Student: The target is a bacterial protein containing a DUF4760 domain, and the site is a patch of helices and adjoining loops. The binder is a 125-residue nanobody, numbered sequentially rather than by an antibody scheme.

The target sequence is: MQCIELIQQISALIGIWLAIYGINSWRREHVGKRQLELAEDTLAQFYEAADAIKHIRHPASTSEETDTVKRGEGESNTQFQARKNASVVFYRYNQYQELFNKIHASRYRFMAQIGKAKSKPFDDLREIVNEIEVAARTLARLWARDHFRTDEQWEKHRAQVEKYEAVFWEGIAGDDTINPQMKRVIEEIEATCSEIIAGRAKPHGFLNLKLGGRN

The starting nanobody is: QVQLVETGGGLVQTGGSLRLSCKASGRTFNIIIMGWFRQAPGKERDFVAKIRSPPGFTTYADSVKGRFTISRDNASNMVYLLMNNLKPEDTAVYYCAASTYTGKSGVPTEDYDYWGQGTQVTVSS

In silico complex, binder last:
């Protein structure tokens, strides 16, 4: 008399287990697909950012790029020329505003879907851009000859000016600290994204059922 | 394209002075490095002076330091070479050169993308 009830109860438990397994398997596949798409999109965005930074720092410029500013009242010719030449960085960066906005938005998705510790390349990229911007704003002042009162002050600041120029321009005389930083950023995001891309290709286990799912 | 035209060459006596001018024309690229080279008969083209703008840093060959002065008017894209205390060994064809790319030293000739036709400077004894 109780054998039929026990069999029915066991069958119901098996049915619940199979349903939970199917839900968890479906969730793992959908999370994996979303992580794969994010990794591919992010890696492409970082390659675009590396090319954008090379363009922003390119020593050759056009008159269109420098003629975006107008001379201010009371501004000397040397002060105006300094601001014009420094403005190339801001003119070029504005062309990539949408790209950098996308990368910034991707940072939060990366933290949520992949992990906060894996978001360091986003912070490092932002710092690279900030260093270039600081160099441009500093050179907008220090490139003006009449910013310095004497020829001695002018010659004393040559090393400081050249330090900022090495950030502002790619491949200028002096040590380039930007290209090595950019290389490290790319290597770090490549390592993370390639791991996710390779893992997406592997089949997941059929009987990897777990109550409560993965959190 | 950038075109360079030198003026101001001529004949001068030893100890005299001469001012060379070079006008750069063209609208595609801002010119960052402008310089002067010279070539005496039977010799290679030698570096004389350069100016990098921004910010106006100058570099001179040792043979002309203290005698020659390079300067630039960025608004007109003019570069000047004021040559004082001229000597017979300064006799050469003087070439203006320009580069829109600052990733180079600007001393060897291969660092320059644009060249003028040259102007003769002759220093008589």
């Amino acid at each position: 008399m109780q054998c039929i009830e026990l069999i029915q109860q066991i069958s119901a438990l098996i049915g619940i287990w199979l349903a939970i397994y199917g839900i968890n398997s479906w969730r793992r596949e959908h999370v994996g697909k979303r992580q794969l798409e994010l990794a591919e999109d992010t890696l492409a965005q970082f390659y675009e950012a590396a090319d954008a930074i090379k363009h922003i720092r390119h020593p050759a410029s056009t008159s269109e790029e420098t003629d975006t500013v107008k001379r201010g009242e009371g501004e000397s010719n040397t002060q105006f020329q300094a601001r014009k030449n420094a403005s190339v960085v801001f003119y070029r960066y504005n062309q990539y505003q949408e790209l950098f906005n996308k990368i910034h938005a991707s940072r939060y998705r990366f933290m949520a879907q992949i992990g906060k510790a894996k978001s360091k390349p986003f912070d490092d990229l932002r710092e690279i851009v900030n260093e270039i911007e600081v160099a441009a704003r500093t050179l907008a002042r220090l490139w003006a000859r009449d910013h310095f009162r004497t020829d001695e002050q002018w010659e004393k600041h040559r090393a400081q000016v050249e330090k900022y120029e090495a950030v502002f321009w790619e491949g200028i005389a002096g040590d380039d600290t930007i290209n090595p930083q950019m290389k490290r950023v790319i290597e770090e995001i490549e390592a993370t994204c390639s791991e996710i891309i390779a893992g997406r290709a592997k089949p997941h286990g059929f009987l990897n059922l777990k109550l409560g799912g993965r959190n | 394209q950038v075109q360079l035209v030198e003026t101001g060459g001529g004949l001068v006596q030893t100890g005299g002075s001469l001012r060379l001018s070079c006008k750069a024309s063209g609208r595609t690229f801002n010119i960052i490095i402008m310089g002067w080279f010279r070539q005496a008969p039977g010799k290679e083209r030698d570096f004389v002076a350069k100016i990098r703008s921004p910010p106006g840093f100058t570099t001179y060959a040792d043979s002309v330091k203290g005698r020659f002065t390079i300067s630039r008017d960025n608004a007109s894209n003019m570069v000047y070479l004021l040559m004082n205390n001229l000597k017979p060994e300064d006799t050469a064809v003087y070439y203006c050169a320009a580069s829109t790319y600052t990733g180079k030293s600007g001393v060897p000739t291969e660092d320059y993308d644009y060249w003028g036709q040259g102007t003769q400077v002759t220093v008589s004894s």

How do they meet?

Tutor: Every structure and binding outcome here is computed rather than measured. The binder's CDR1 loop lies along target S61, T62 and S63. CDR2 sits against a largely hydrophobic patch around target W143, W154 and V161, with E165 nearby, while CDR3 touches target P59 and W169. This design is our first incumbent, the best so far, on which changes are made and against which they are judged.

Student: Should N30L in CDR1 with F57W in CDR2 be avoided?

Tutor: Not necessarily; the pair is predicted to be neutral, so the incumbent stays. Binder N30 hydrogen-bonds to target S61 and T62, whereas leucine rests on P59. Binder W57 retains target W154 and V161 but loses R158. The pose shifts and binder T102 gains a hydrogen bond to the target's I172 backbone, so gains may offset losses.

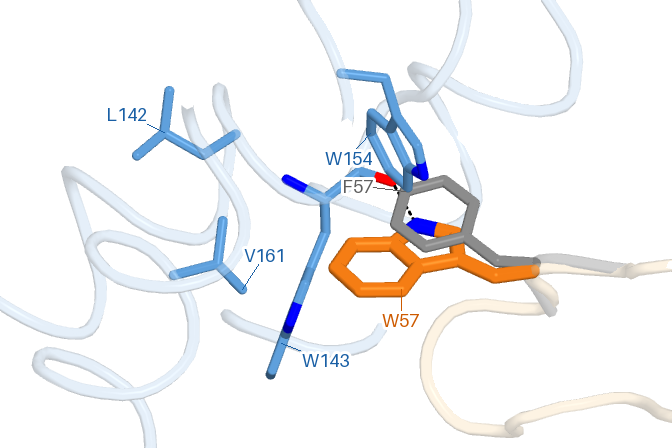
F57W near target W143, W154 and V161, with the old binder overlaid on the new pose, the old side chain gray, the new orange and the target blue. Each close-up shows one of several predicted models, with close polar atoms joined by dashes; only those that persist from model to model count as bonds in the text.

Student: Is F29N with P55V an improvement over the incumbent?

Tutor: No, it is a predicted step backward. Binder F29 normally leans on target T62, and binder P55 on target W143 and W154. The variant has no reliable pose. Losing the aromatic ring or proline's rigidity could be responsible.

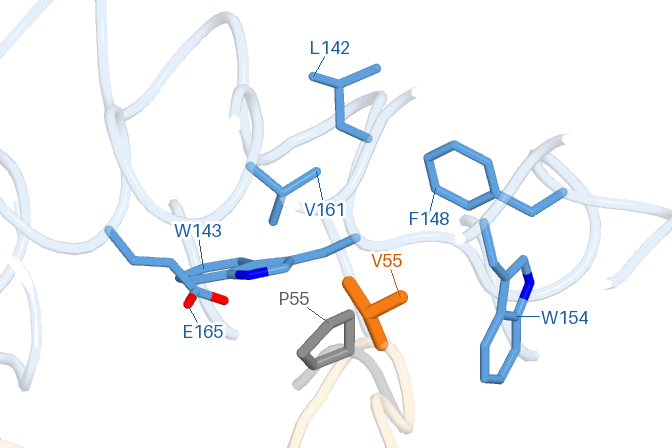
P55V beside target W143, F148 and W154.

Student: Is binding preserved with F57D?

Tutor: No, predicted binding is reduced. The binder's phenylalanine lies against target W154, R158 and V161. No dependable pose emerges for aspartate, but a short, charged group is probably a poor substitute for a ring there, even with an arginine nearby.

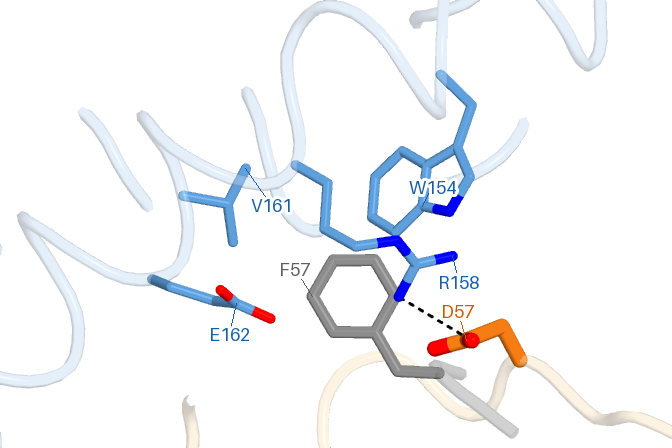
F57D among target W154, R158, V161 and E162.

Student: Is N30G with G103R expected to keep, gain or lose binding?

Tutor: It is likely to keep it, in a different pose. Binder G30 gives up the hydrogen bonds to target S61 and T62. In CDR3, R103 reaches target A173 and G174 and forms a salt bridge with D175, which may compensate. Neither change is carried forward.

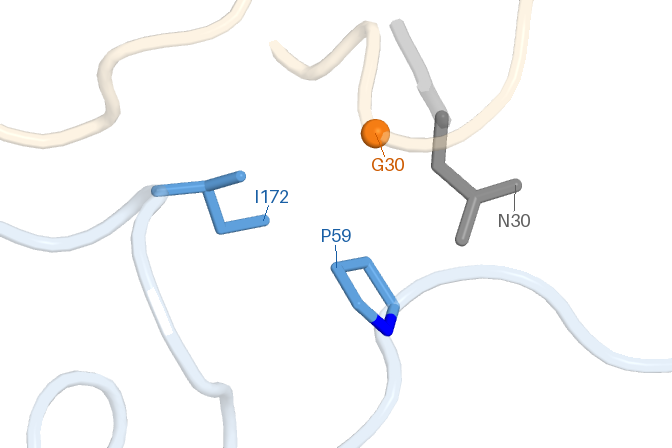
N30G near target P59 and I172, with the old binder overlaid on the new pose.

Student: Can R52L be regarded as beneficial?

Tutor: No, it is predicted to be detrimental. R52, in the binder's CDR2, forms a salt bridge with target E165. The variant cannot be placed with confidence, plausibly because leucine offers that carboxylate no partner.

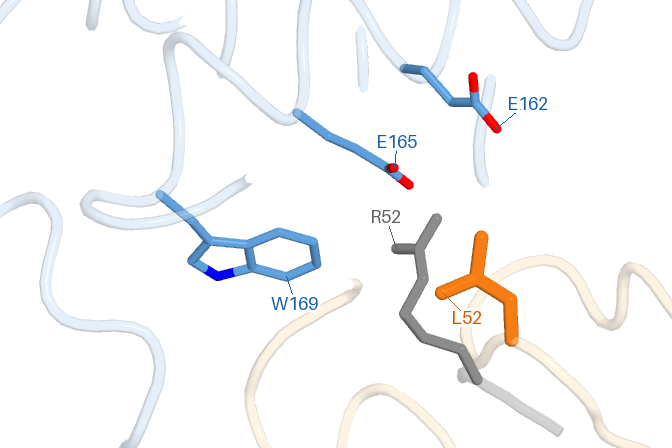
R52L near target E162, E165 and W169.

Student: Should R52N with Y101I be avoided?

Tutor: Yes, predicted binding drops, and the pose is uncertain. The binder loses both the charge facing target E165 and the CDR3 ring resting on target P59. That fits a need for positive charge at position 52, though either change could contribute.

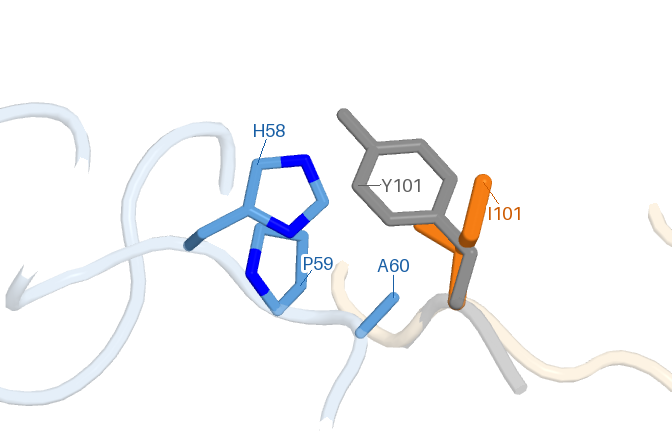
Y101I beside target H58, P59 and A60.

Student: Does N30S with G103S improve on the incumbent?

Tutor: No, it is predicted to be on par, so neither is kept. Binder S30, still small and polar, preserves the hydrogen bonds to target S61 but loses the one to T62. Binder S103, like glycine, only grazes target G171 and I172.

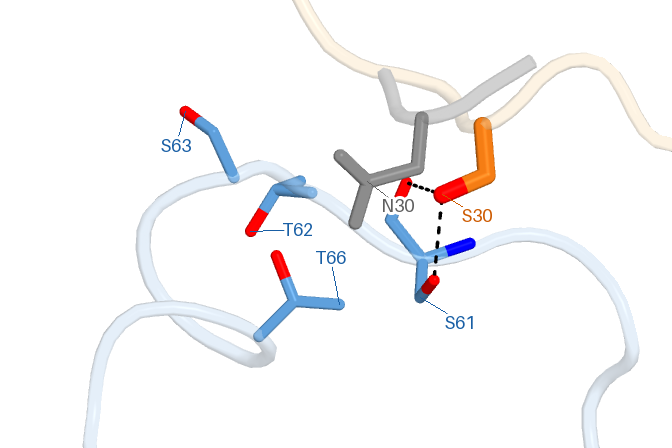
N30S alongside target S61, T62, S63 and T66.

Student: Is binding preserved with N30G and T102Y?

Tutor: No, it is expected to fall. The changes replace binder N30, bonded to target S61 and T62, and CDR3's T102, which touches target W169. Glycine is tolerated in an earlier pairing, which casts some suspicion on tyrosine, but without a trustworthy pose the cause stays open.

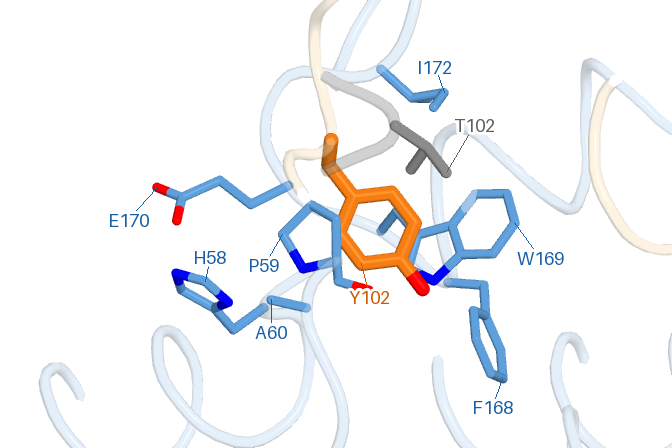
T102Y near target P59, W169 and I172, with the variant overlaid on the earlier design's pose.

Student: Would F57Y keep, gain or lose binding?

Tutor: It is predicted to gain a great deal, and becomes the incumbent. Binder Y57 meets the same target residues, W154, R158 and V161. Elsewhere, binder N30 settles against target S61 and T62, and binder Y101 reaches target H58. Tyrosine keeps the ring and adds a hydroxyl that may suit the patch's polar edge, but the contacts don't fully explain so large a gain.

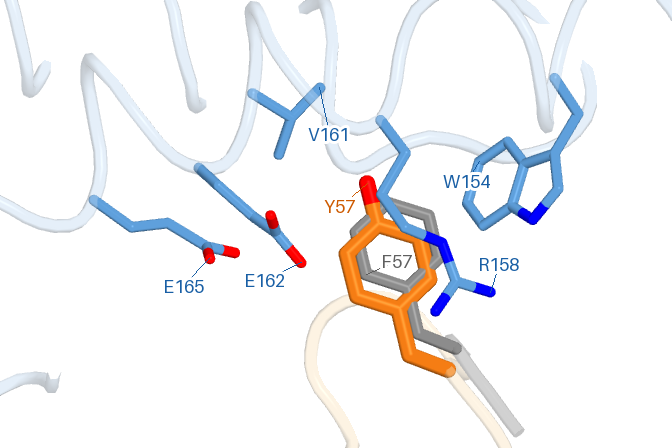
F57Y among target W154, R158, V161 and E162.

Student: Can R52K with Y57W be considered beneficial?

Tutor: No, it is strongly detrimental in the prediction. Binder K52 still pairs with target E165, and binder W57 keeps tyrosine's partners while adding target E162. Some packing against target T62 and H58 disappears, but that hardly accounts for the drop. Similar contacts need not mean an equally good fit.

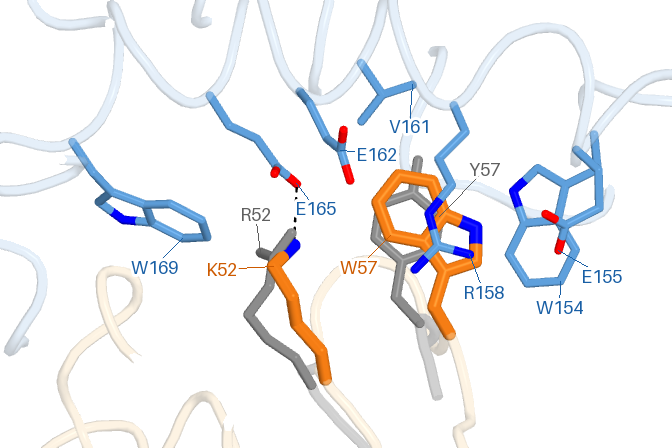
Y57W and R52K near target W154, R158, E162 and E165.

Student: Should T102F be avoided?

Tutor: Not necessarily; its computed effect is neutral, and the incumbent stands. Binder F102 keeps target W169, adds I172 and makes a backbone hydrogen bond with P59. Binder Y101 gains target A60, while binder Y57 loses target V161. A ring seems to fit without a net advantage in this setting.

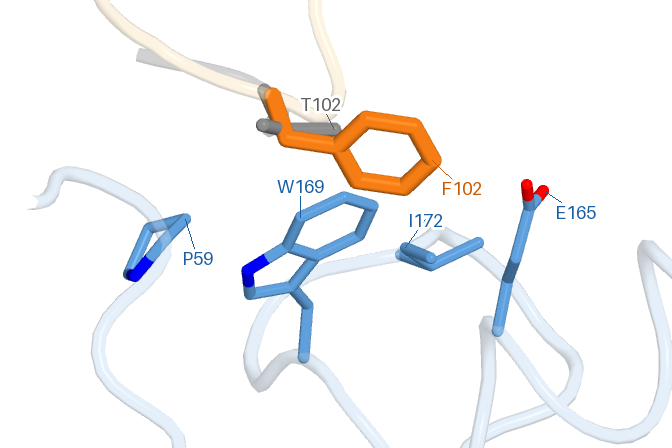
T102F among target P59, E165, W169 and I172.

Student: Is F29P an improvement?

Tutor: No, it is a large predicted step backward. Binder F29 touches target T62, whereas proline makes no lasting contact and the pose changes. Proline restricts the backbone and lacks an amide hydrogen, so it may distort CDR1.

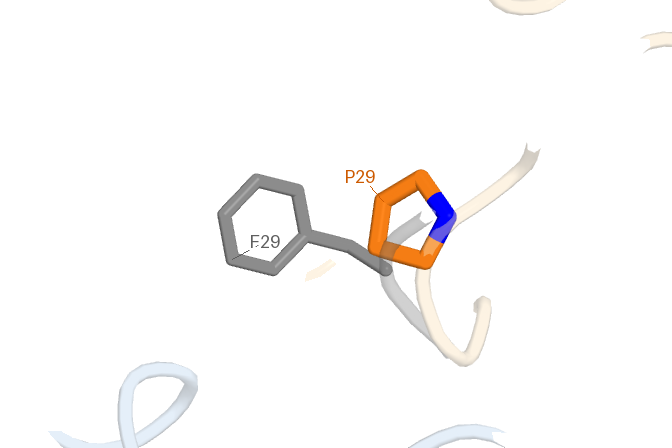
F29P, with the old binder overlaid on the new pose.

Student: Is binding preserved with I32Y and G103S?

Tutor: Preserved and improved, by prediction, so both join Y57 in the incumbent. In CDR1, I32 only brushes target P59, while tyrosine hydrogen-bonds to target S61 and lies against W169, serving a polar and an aromatic neighbour at once. Binder S103 sits closer to target P59 and G171, and binder T102 gains a backbone bond to P59. The tyrosine looks influential, but this trial doesn't isolate it.

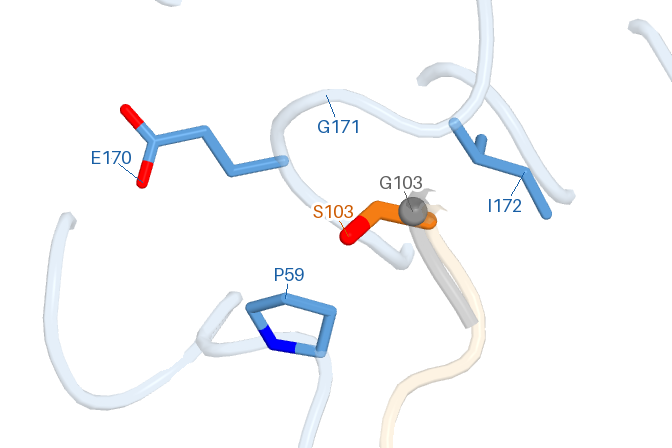
G103S beside target P59, E170, G171 and I172.

Student: Is Y32I with Y57F expected to keep, gain or lose binding?

Tutor: It is likely to lose a great deal. Binder I32 touches target W169 but cannot supply the hydrogen bond to S61, and binder F57 holds target W154 without R158. The pose shifts and CDR3 loses packing on target P59. The tyrosines may together help seat the binder.

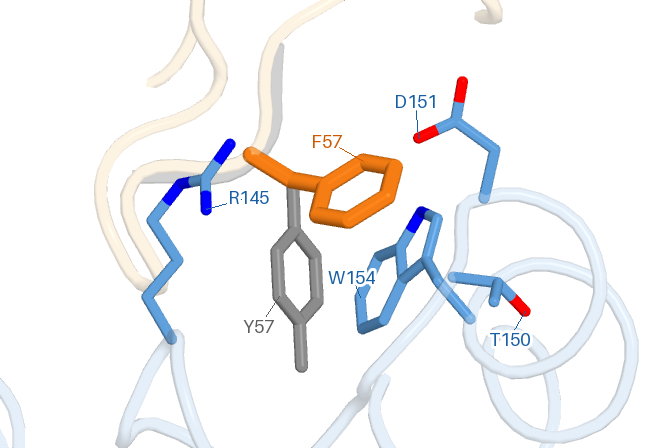
Y57F near target R145, T150, D151 and W154, with the old binder overlaid on the new pose.

Student: Can R27H with Y32V, both in CDR1, be regarded as beneficial?

Tutor: No, the pair is predicted to be very detrimental, with no convincing pose. Valine has neither the hydroxyl for target S61 nor the ring for W169. Binder R27 bonds to target S63 through its backbone, which histidine could also do in principle, but that change may still share the blame.

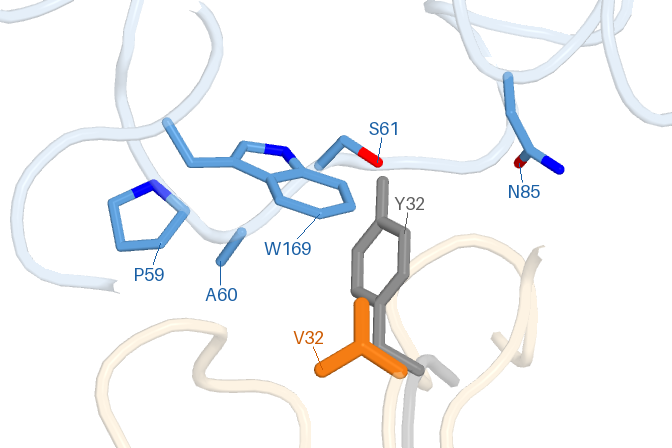
Y32V near target P59, S61 and W169, with the variant overlaid on the earlier design's pose.

Student: Should F29L with T102F be avoided?

Tutor: No, the pair boosts predicted binding, and both enter the incumbent. Binder L29 only skims target S61 and T62. Binder F102 keeps the backbone bond to target P59 and the contact with W169, while extending to W143, E165 and I172. Binder Y57 regains target V161, though binder P54 leaves W169. Since T102F alone is neutral earlier, the gain may come from L29, or from the ring fitting better alongside Y32 and S103.

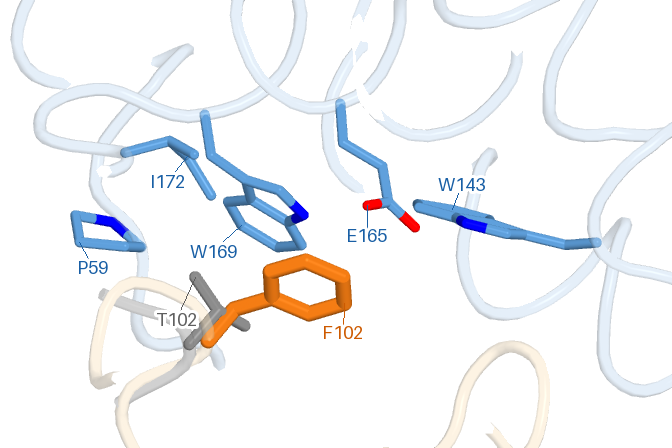
T102F among target P59, W143, E165, W169 and I172.

Student: Is N30S an improvement over this incumbent?

Tutor: No, it is a step backward in modelled binding. Binder S30 retains the hydrogen bonds to target S61, but loses the bond to T62's backbone and the packing against both. Serine is probably too short. Its earlier neutral showing comes alongside G103S, in a design where asparagine lacks that packing.

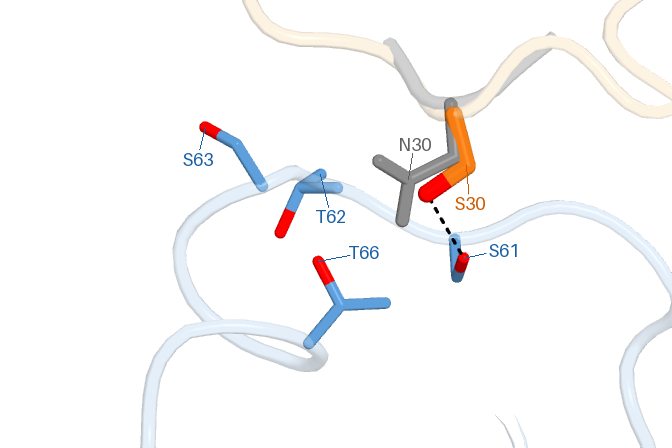
N30S alongside target S61, T62, S63 and T66.

Student: Which design is best overall?

Tutor: The one carrying F29L, I32Y, F57Y, T102F and G103S. It is predicted to bind far better than the start, with a confidently modelled interface.

Its sequence is: QVQLVETGGGLVQTGGSLRLSCKASGRTLNIYIMGWFRQAPGKERDFVAKIRSPPGYTTYADSVKGRFTISRDNASNMVYLLMNNLKPEDTAVYYCAASTYFSKSGVPTEDYDYWGQGTQVTVSS

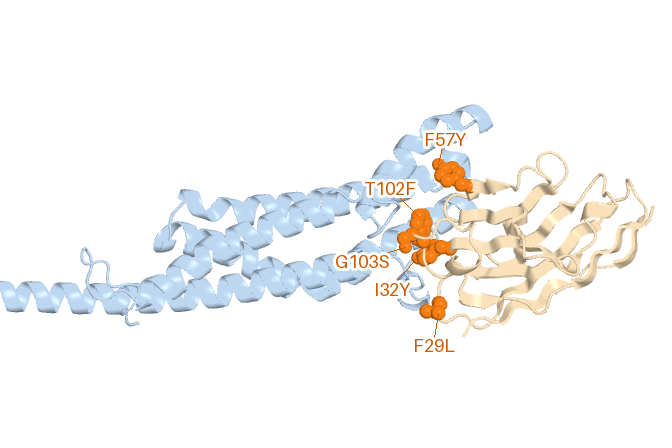
The whole final complex, with the target pale blue, the binder pale orange and side chains that differ from the start as orange spheres.

Student: What does this target want from a binder?

Tutor: In CDR2, the predictions favor tyrosine at 57 against target W154, R158 and V161, the clearest gain from a single change. They also favor arginine at 52 opposite target E165, with binder P54 and P55 retained against target W143.

In CDR1, they favor hydrogen bonding to target S61 through S63, using the backbone at binder 27 and 28, asparagine at 30 and tyrosine at 32. In CDR3, they favor tyrosine at 101 over target P59 and A60, phenylalanine at 102 against target W143 and W169, and a small serine at 103. Support for the gains at binder 32, 102 and 103 comes from paired changes, so it is less direct.

The predictions argue against proline at binder 29, aspartate at 57, removing the charge at 52, and shortening N30 once it is closely packed. Overall, they favor aromatic rings on the target's tryptophan-rich surface, with well-placed polar partners along its edges.